Designing a minibinder against a bacterial cyclophilin-like fold protein

Target sequence (possibly one domain of the protein): MPDTVRLSIDYQTFEIALYDNATTRAMCAALPQTIAMTRWGGEYYGSFSTRIAVDSDRRSDFQPGEVALWPAGNAFCIFFGPTPVSTGETPRMASPGVAIGKIAGDIEALHEMDDDIVATLSK

Starting binder sequence: MRWRLRAYDGDRVVYILIVLEDGLFYVYLETDDSVEELDIVKKTYADAAHAAYYYLIKEGFEADGEFEEEN

Folding the sequences together gives this model.
């Protein structure tokens, strides 16, 4: 399993530093993935094309720049700000999910992207 | 094809349903004696499930587990 994966949206490229769990290992085995994503406040989400194994370690609260699996939708999630269900200023997922990793570096470009985007995850 | 999630409104049990019909996903609220369409129609299961969880949170229901597929 690599230490990082690449996230490409339009002409922008981000590097994701991966956590090590069953979900990240399963995701890496299924790359590359092209994912149509929808914005929900400070989050983009969109389903993986294949089912990704769900790690047992789940949480609902995330930090800006974190990415995650939302099991209910088999969805890749990118957090960059509070969502409509956040109780404060940090991102909150609609139901508990598995942390995948964190984007290294500046994420400000995510705030300026369209409501619907297409993301590519690759090794 | 349909999926069902149990939720609680205090002591009361309700269910939220996702129903795939003609390529679209419809969301319903099921109570003891009725099924109400929530005017939520989505093109993907994930969007429907997301809208369903948001509805539960916004209305103060507590979800019990995850959606289960029904045959």
């Amino acid at each position: 399993m690599p230490d990082t994966v690449r996230l490409s949206i339009d002409y922008q490229t981000f590097e994701i530093a991966l956590y090590d769990n069953a979900t990240t290992r399963a995701m890496c085995a299924a790359l590359p993935q092209t994912i149509a994503m929808t914005r929900w406040g400070g989050e983009y989400y969109g389903s993986f094309s294949t089912r990704i194994a769900v790690d047992s370690d789940r949480r609902s609260d995330f930090q800006p720049g974190e990415v995650a699996l939302w099991p209910a939708g088999n969805a890749f999630c990118i957090f960059f700000g509070p969502t409509p269900v956040s109780t404060g200023e940090t991102p909150r997922m609609a139901s508990p999910g598995v942390a995948i990793g964190k984007i290294a570096g500046d994420i400000e470009a995510l705030h300026e992207m369209d409501d619907d985007i297409v993301a590519t995850l690759s090794k | 094809m349909r999926w069902r999630l149990r939720a609680y409104d205090g002591d009361r049990v309700v269910y939220i349903l996702i129903v795939l019909e003609d390529g679209l996903f419809y969301v319903y609220l099921e109570t003891d004696d009725s099924v109400e369409e929530l005017d939520i129609v989505k093109k993907t299961y994930a969007d429907a499930a997301h809208a369903a969880y948001y509805y539960l949170i916004k209305e103060g229901f507590e979800a019990d587990g995850e959606f289960e597929e029904e045959n």

All structures and binding outcomes here are computational predictions, and none has been measured.

1. What does A46->R/Y53->M do to the starting design? In the binder's helix, A46 rests against target G73, and Y53 lies on target W70, A72 and S95. Predicted affinity is lower. R46 reaches target Y45, G46 and S47 and hydrogen-bonds to the backbone of A36, but M53 only grazes the target. Losing the broad aromatic ring may cost more than the arginine adds, though the two effects cannot be separated.

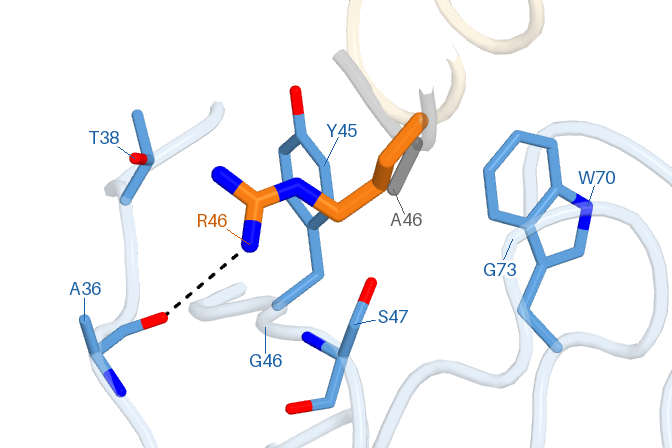
A46->R is shown near target A36, Y45 and G73, with the old side chain gray, the new one orange and target residues blue. Dashes in these pictures mark polar contacts in a single prediction; the discussion ignores those that don't recur across predictions.

2. How does D47->F/A49->L/I57->A fare? In the same helix, D47 hydrogen-bonds to target Y45, A49 skims target W70 and A72, and I57 leans on target V85. The variant comes out far behind in the prediction. It has no reliable bound structure, so its contacts are unknown. Removing a hydrogen bond, adding bulk and trimming a hydrophobic side chain could each contribute.

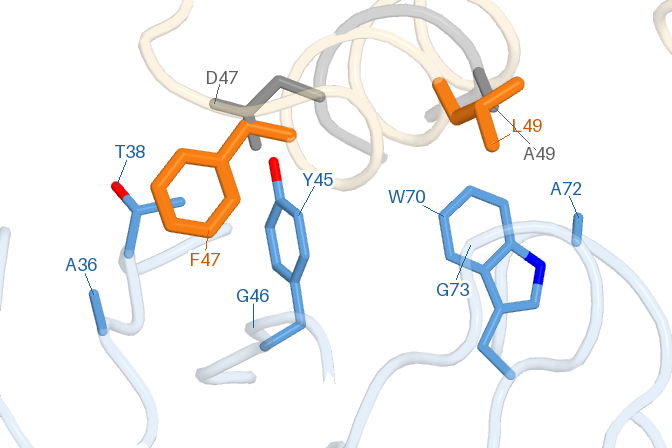
D47->F/A49->L is shown with target Y45, W70 and A72.

3. What happens with E66->Y alone? E66 sits in a binder loop and forms a salt bridge with target R58. Predicted affinity falls sharply. Y66 hydrogen-bonds to target R58 and the backbone of P96, and lies against R58 and P71. The charge pair may matter in this design, but the new contacts look reasonable and do not explain so large a drop.

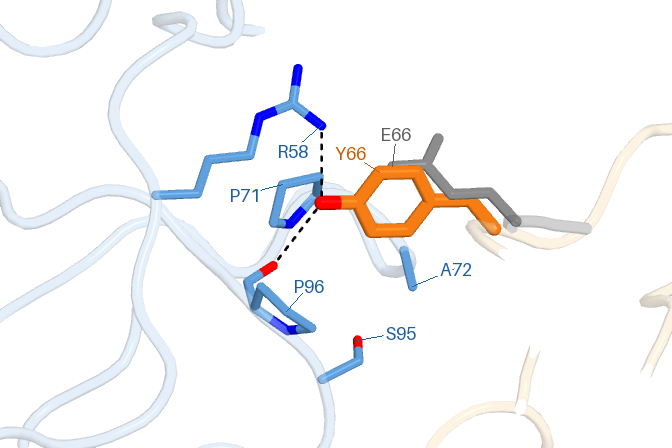
E66->Y is shown with target R58, P71 and P96.

4. What about D47->S/E66->V? These substitutions replace the acids that bond to target Y45 and R58, respectively. Predicted affinity is much lower. S47 touches target Y45 without a hydrogen bond, and V66 meets target P71 and A72. Binder A46 shifts from target G73 to target Y45, while the binder's own Y45 picks up target G73 and the backbone of A72. This rearrangement apparently cannot make up for the lost polar interactions.

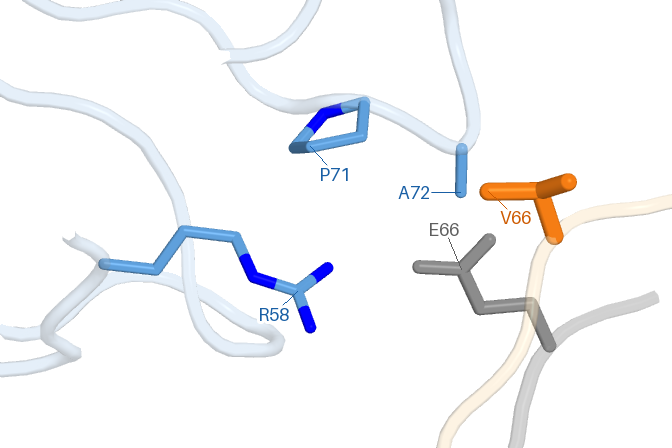
E66->V is shown with target R58, P71 and A72.

5. What is the effect of A46->L/Y53->H? Binder A46 touches only target G73, while Y53 covers target W70, A72 and S95. Predicted affinity rises, and this becomes the current lead. L46 spreads across target Y45, G46, S47, W70 and G73. H53 keeps a ring against target W70 and S95 and trades A72 for A94, which binder I57 now also reaches. Leucine plausibly fills space that alanine leaves empty, although this step does not isolate its contribution.

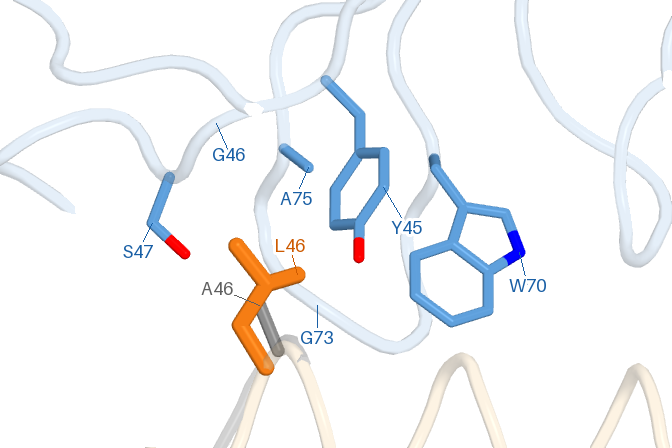
A46->L is shown with target Y45, G46, S47, W70 and G73.

6. How does the current lead respond to Y54->K/E66->R? Y54, in the binder's helix, lies over target W40, P84 and V85, and E66 pairs with target R58. Predicted affinity drops steeply, and the model cannot place the binder with confidence. Lysine would bring a charge to a hydrophobic patch, and arginine would face another positive side chain, so either could be responsible.

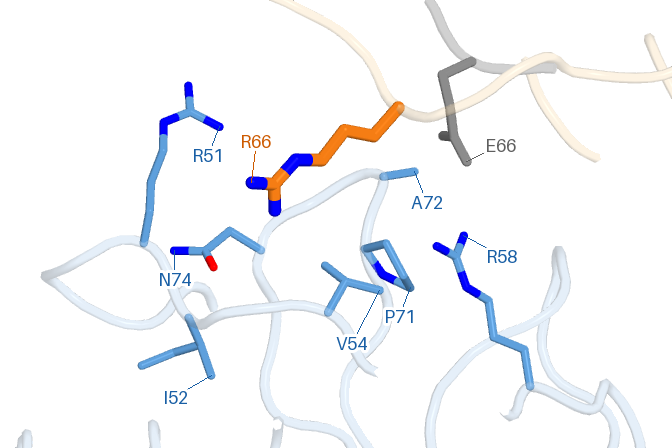
E66->R is shown with target R51, R58 and P71.

7. Where does A49->Q/H50->Q/E70->I leave the design? Binder A49 brushes target W70, H50 nestles among target W40, Y45 and W70, and E70, in a loop, has no lasting contact. This variant comes out behind in the prediction. Q49 meets target W70 and hydrogen-bonds to the backbone of A72, Q50 keeps the same aromatic neighbors, and I70 stays out of the interface. However, binder H53 loses target A94 and S95, and the E66 salt bridge disappears. Those losses may outweigh the new bond, and glutamine may fit the aromatic cluster less well than a flat histidine ring.

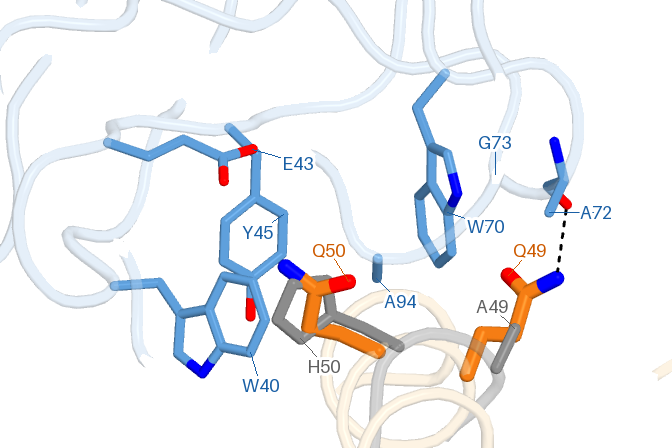
A49->Q/H50->Q is shown with target W40, Y45, W70 and A72.

8. What does A49->V do by itself? The binder's alanine makes only glancing contact with target W70. Predicted affinity is higher, so V49 joins L46 and H53 in the current lead. Valine sits firmly against target W70 and A72, and binder H53 moves from target A94 to A72. A little more nonpolar bulk seems to suit this spot, since the gain comes even as binder E66 loses its salt bridge with target R58.

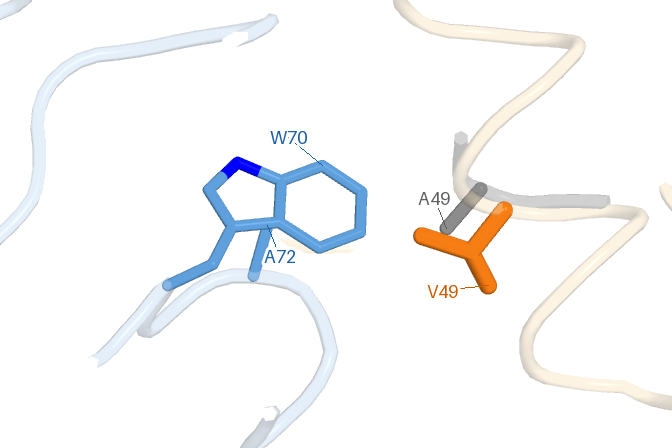
A49->V is shown with target W70 and A72.

9. What follows from D47->N/H53->K/E66->R? Binder D47 bonds to target Y45, H53 rests on target W70 and A72, and E66 now just grazes target P71. Predicted affinity falls a long way, and no dependable bound arrangement emerges. The substitutions remove two negative charges and add two positive ones, which may be unwelcome near the target's tryptophan and arginines. No single one can be blamed.

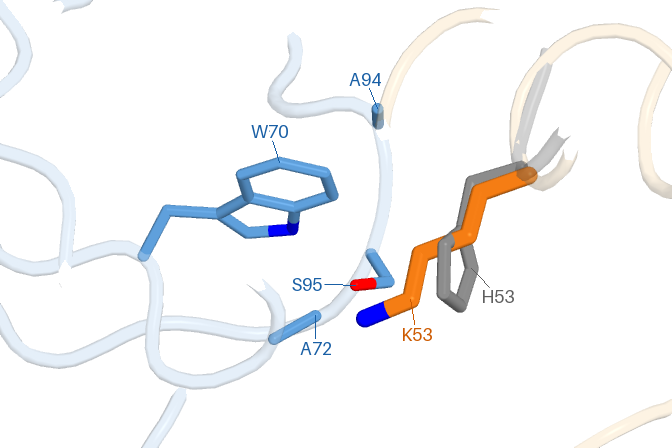
H53->K is overlaid on the earlier design's pose, with target W70, A72, A94 and S95.

10. How does D47->E/H50->I compare with the current lead? Binder D47 makes the hydrogen bond to target Y45, and H50 sits among target W40, Y45 and W70. Predicted affinity is lower. I50 keeps all of these neighbors, but E47 loses the bond and hardly reaches the tyrosine. Because the charge is unchanged, side-chain length may matter at position 47, although the missing ring at position 50 could also contribute.

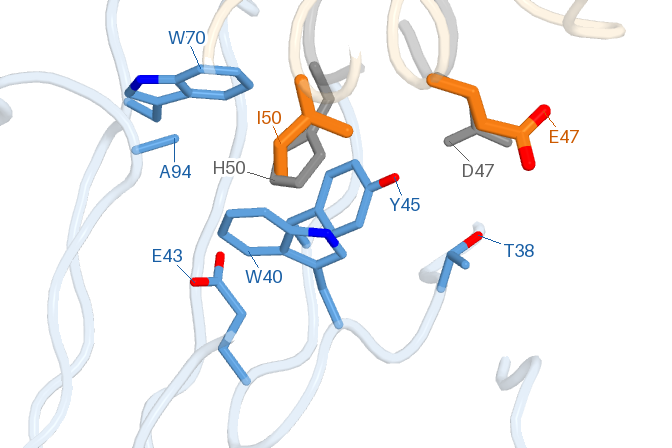
D47->E/H50->I is shown with target W40, Y45 and W70.

11. What does Y54->I change? The binder's tyrosine spans target W40, P84 and V85. Predicted affinity is about the same, and the current lead keeps Y54. I54 touches only target W40, while binder E66 finds a salt bridge with target R51. Hydrophobic contact with the tryptophan may be the main requirement here, or the new charge pair may offset what is lost.

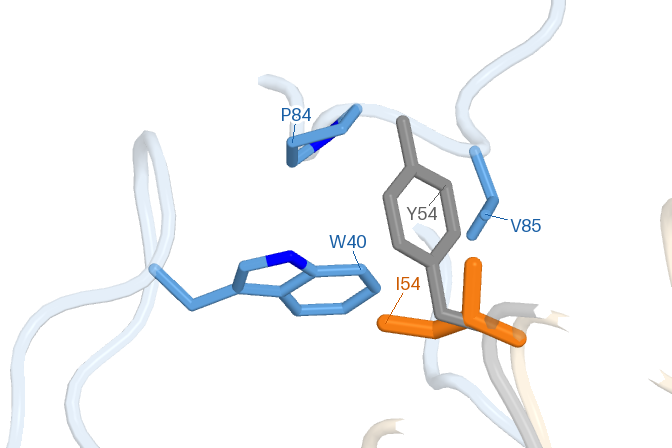
Y54->I is shown with target W40, P84 and V85.

12. What comes of H53->Q? The binder's histidine lies against target W70 and A72. The prediction puts this variant behind. Q53 gives up target A72 but touches W70, A94 and S95 and hydrogen-bonds to the backbone of A94, while binder E66 settles against target P71 and A72. The added contacts do not explain the decline. One possibility is that a flat ring suits the tryptophan better than a flexible amide does.

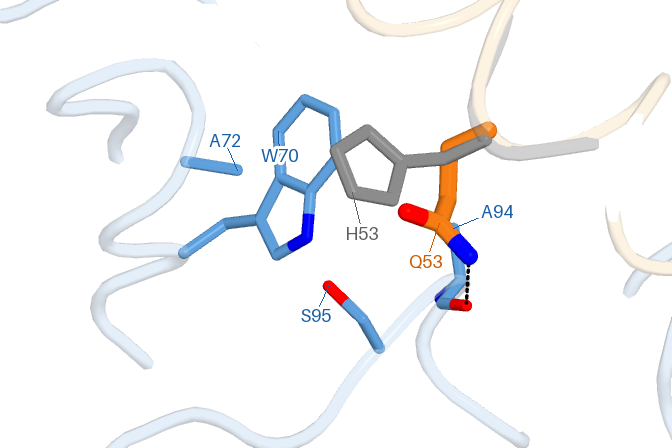
H53->Q is shown with target W70, A72, A94 and S95.

13. How does D47->P/V49->I/E66->R turn out? Binder D47 bonds to target Y45, V49 contacts target W70 and A72, and E66 skims target P71. Predicted affinity is far lower. P47 scarcely meets target Y45, and I49 keeps W70 but loses A72. R66 hydrogen-bonds to the backbone of target P71 but lies close to the positive R51, and binder L46 gains target A75. Charge repulsion, the lost bond to the tyrosine and a proline in the helix are all plausible costs.

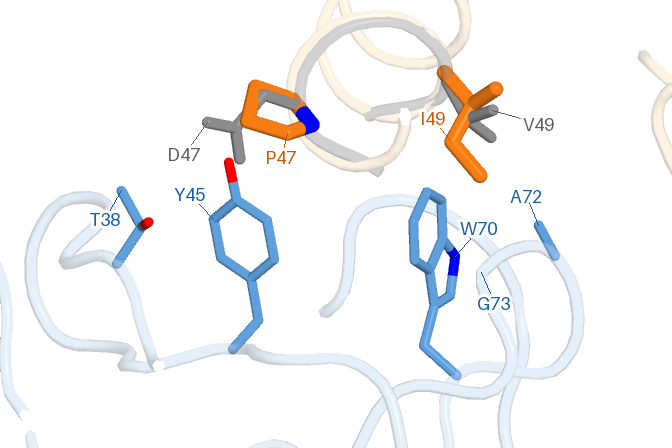
D47->P/V49->I is shown with target Y45, W70 and A72.

14. What about L46->H/Y54->W/E66->M? Binder L46 covers target Y45, G46, S47, W70 and G73, Y54 covers target W40, P84 and V85, and E66 lightly touches target P71. The variant ends up far behind in the prediction, with no trustworthy placement on the target. A polar ring might fit poorly in the leucine's space, and tryptophan might crowd its patch, but there are no contacts to confirm either idea.

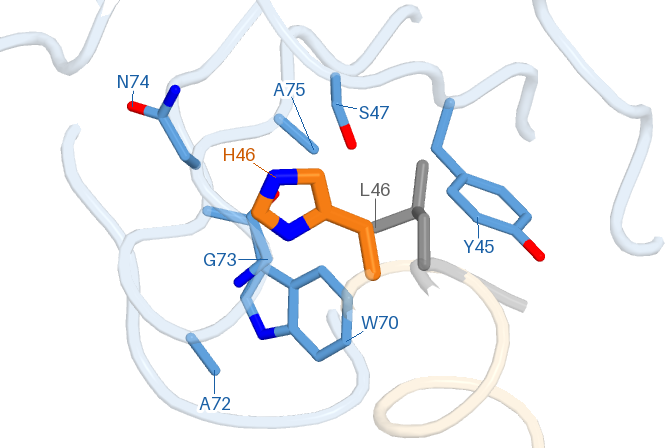
L46->H is shown with target Y45, S47, W70 and G73.

15. What does V49->K do? The binder's valine fits against target W70 and A72. Predicted affinity falls. K49 hydrogen-bonds to the backbone of target A72 but gives up the snug nonpolar contact. As with glutamine in step 7, that bond comes without a predicted gain, suggesting that compact hydrophobic packing is worth more here.

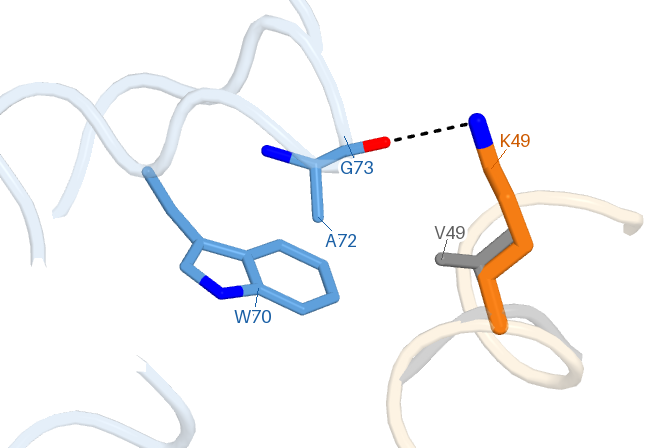
V49->K is shown with target W70, A72 and G73.

16. How does E66->W fare? In the current lead, this binder glutamate only brushes target P71. Predicted affinity is lower. W66 lies against target R58, P71 and A72 but makes no hydrogen bond. Covering more of these target loops is apparently not enough, and the contacts give no clear cause for the loss.

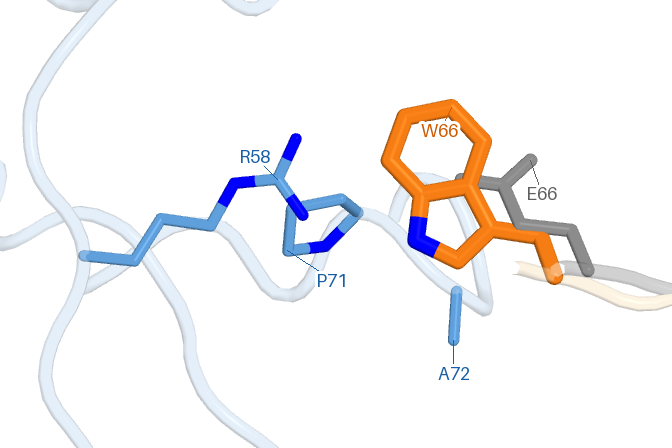
E66->W is shown with target R58, P71 and A72.

17. What is the effect of H53->Y/E66->Y/E70->I? Binder H53 rests on target W70 and A72, E66 grazes target P71, and E70 has no stable partner. The variant comes out ahead in the prediction and becomes the current lead. The restored Y53 covers target W70, A72 and S95. Y66 hydrogen-bonds to target R58 and lies against P71 and A72, while I70 remains clear of the interface. E66->Y brings a steep predicted loss in step 3, but here there is no salt bridge to sacrifice and the loop sits differently. That context may explain the contrast, though none of these substitutions can be credited alone.

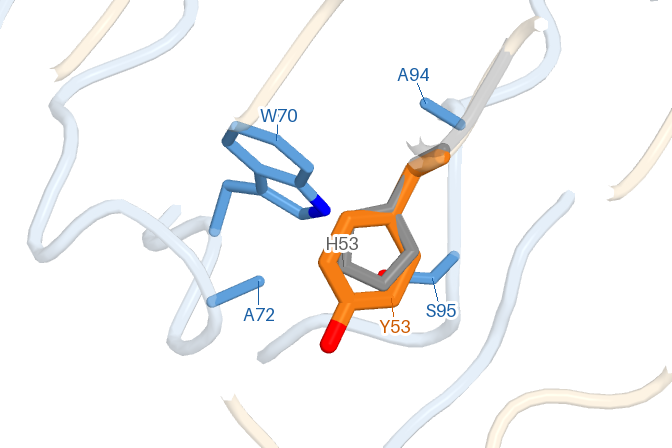
H53->Y is shown with target W70, A72, A94 and S95.

The best design overall is the one from step 17, which carries A46->L/A49->V/E66->Y/E70->I relative to the start. Its modelled interface is confident, and its predicted affinity is much higher than the starting design's.

Final binder sequence: MRWRLRAYDGDRVVYILIVLEDGLFYVYLETDDSVEELDIVKKTYLDAVHAAYYYLIKEGFEADGYFEEIN

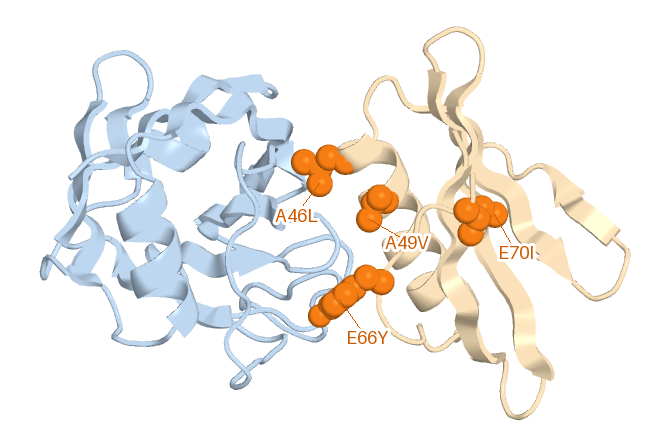
The final complex is shown with the target pale blue, the binder pale orange and side chains that differ from the start as orange spheres.

For this target, the predictions favor a binder helix that covers W40, Y45 and W70 with nonpolar side chains and rings. Leucine at binder position 46 fills the space between target Y45, W70, G73 and A75, and a compact valine at 49 fits against target W70 and A72. Histidine at 50 and tyrosine or histidine at 53 keep rings beside the target's aromatics. Position 54 takes tyrosine or isoleucine against target W40, with binder I57 nearby on target V85 and A94. Aspartate at 47 supplies the hydrogen bond to target Y45, and every variant replacing it falls behind in the prediction, though always with other substitutions present.

In the binder's loop, the predictions favor a polar partner for target R58 at position 66: glutamate in the starting design, or tyrosine in the final combination. Position 70 shows no direct role. They disfavor lysine at 49 and tryptophan at 66 and, on evidence from combined substitutions, lysine at 53 or 54 and arginine at 66. They also argue against trading a close-fitting valine or ring for a flexible polar side chain, even one that gains a hydrogen bond to the target's backbone.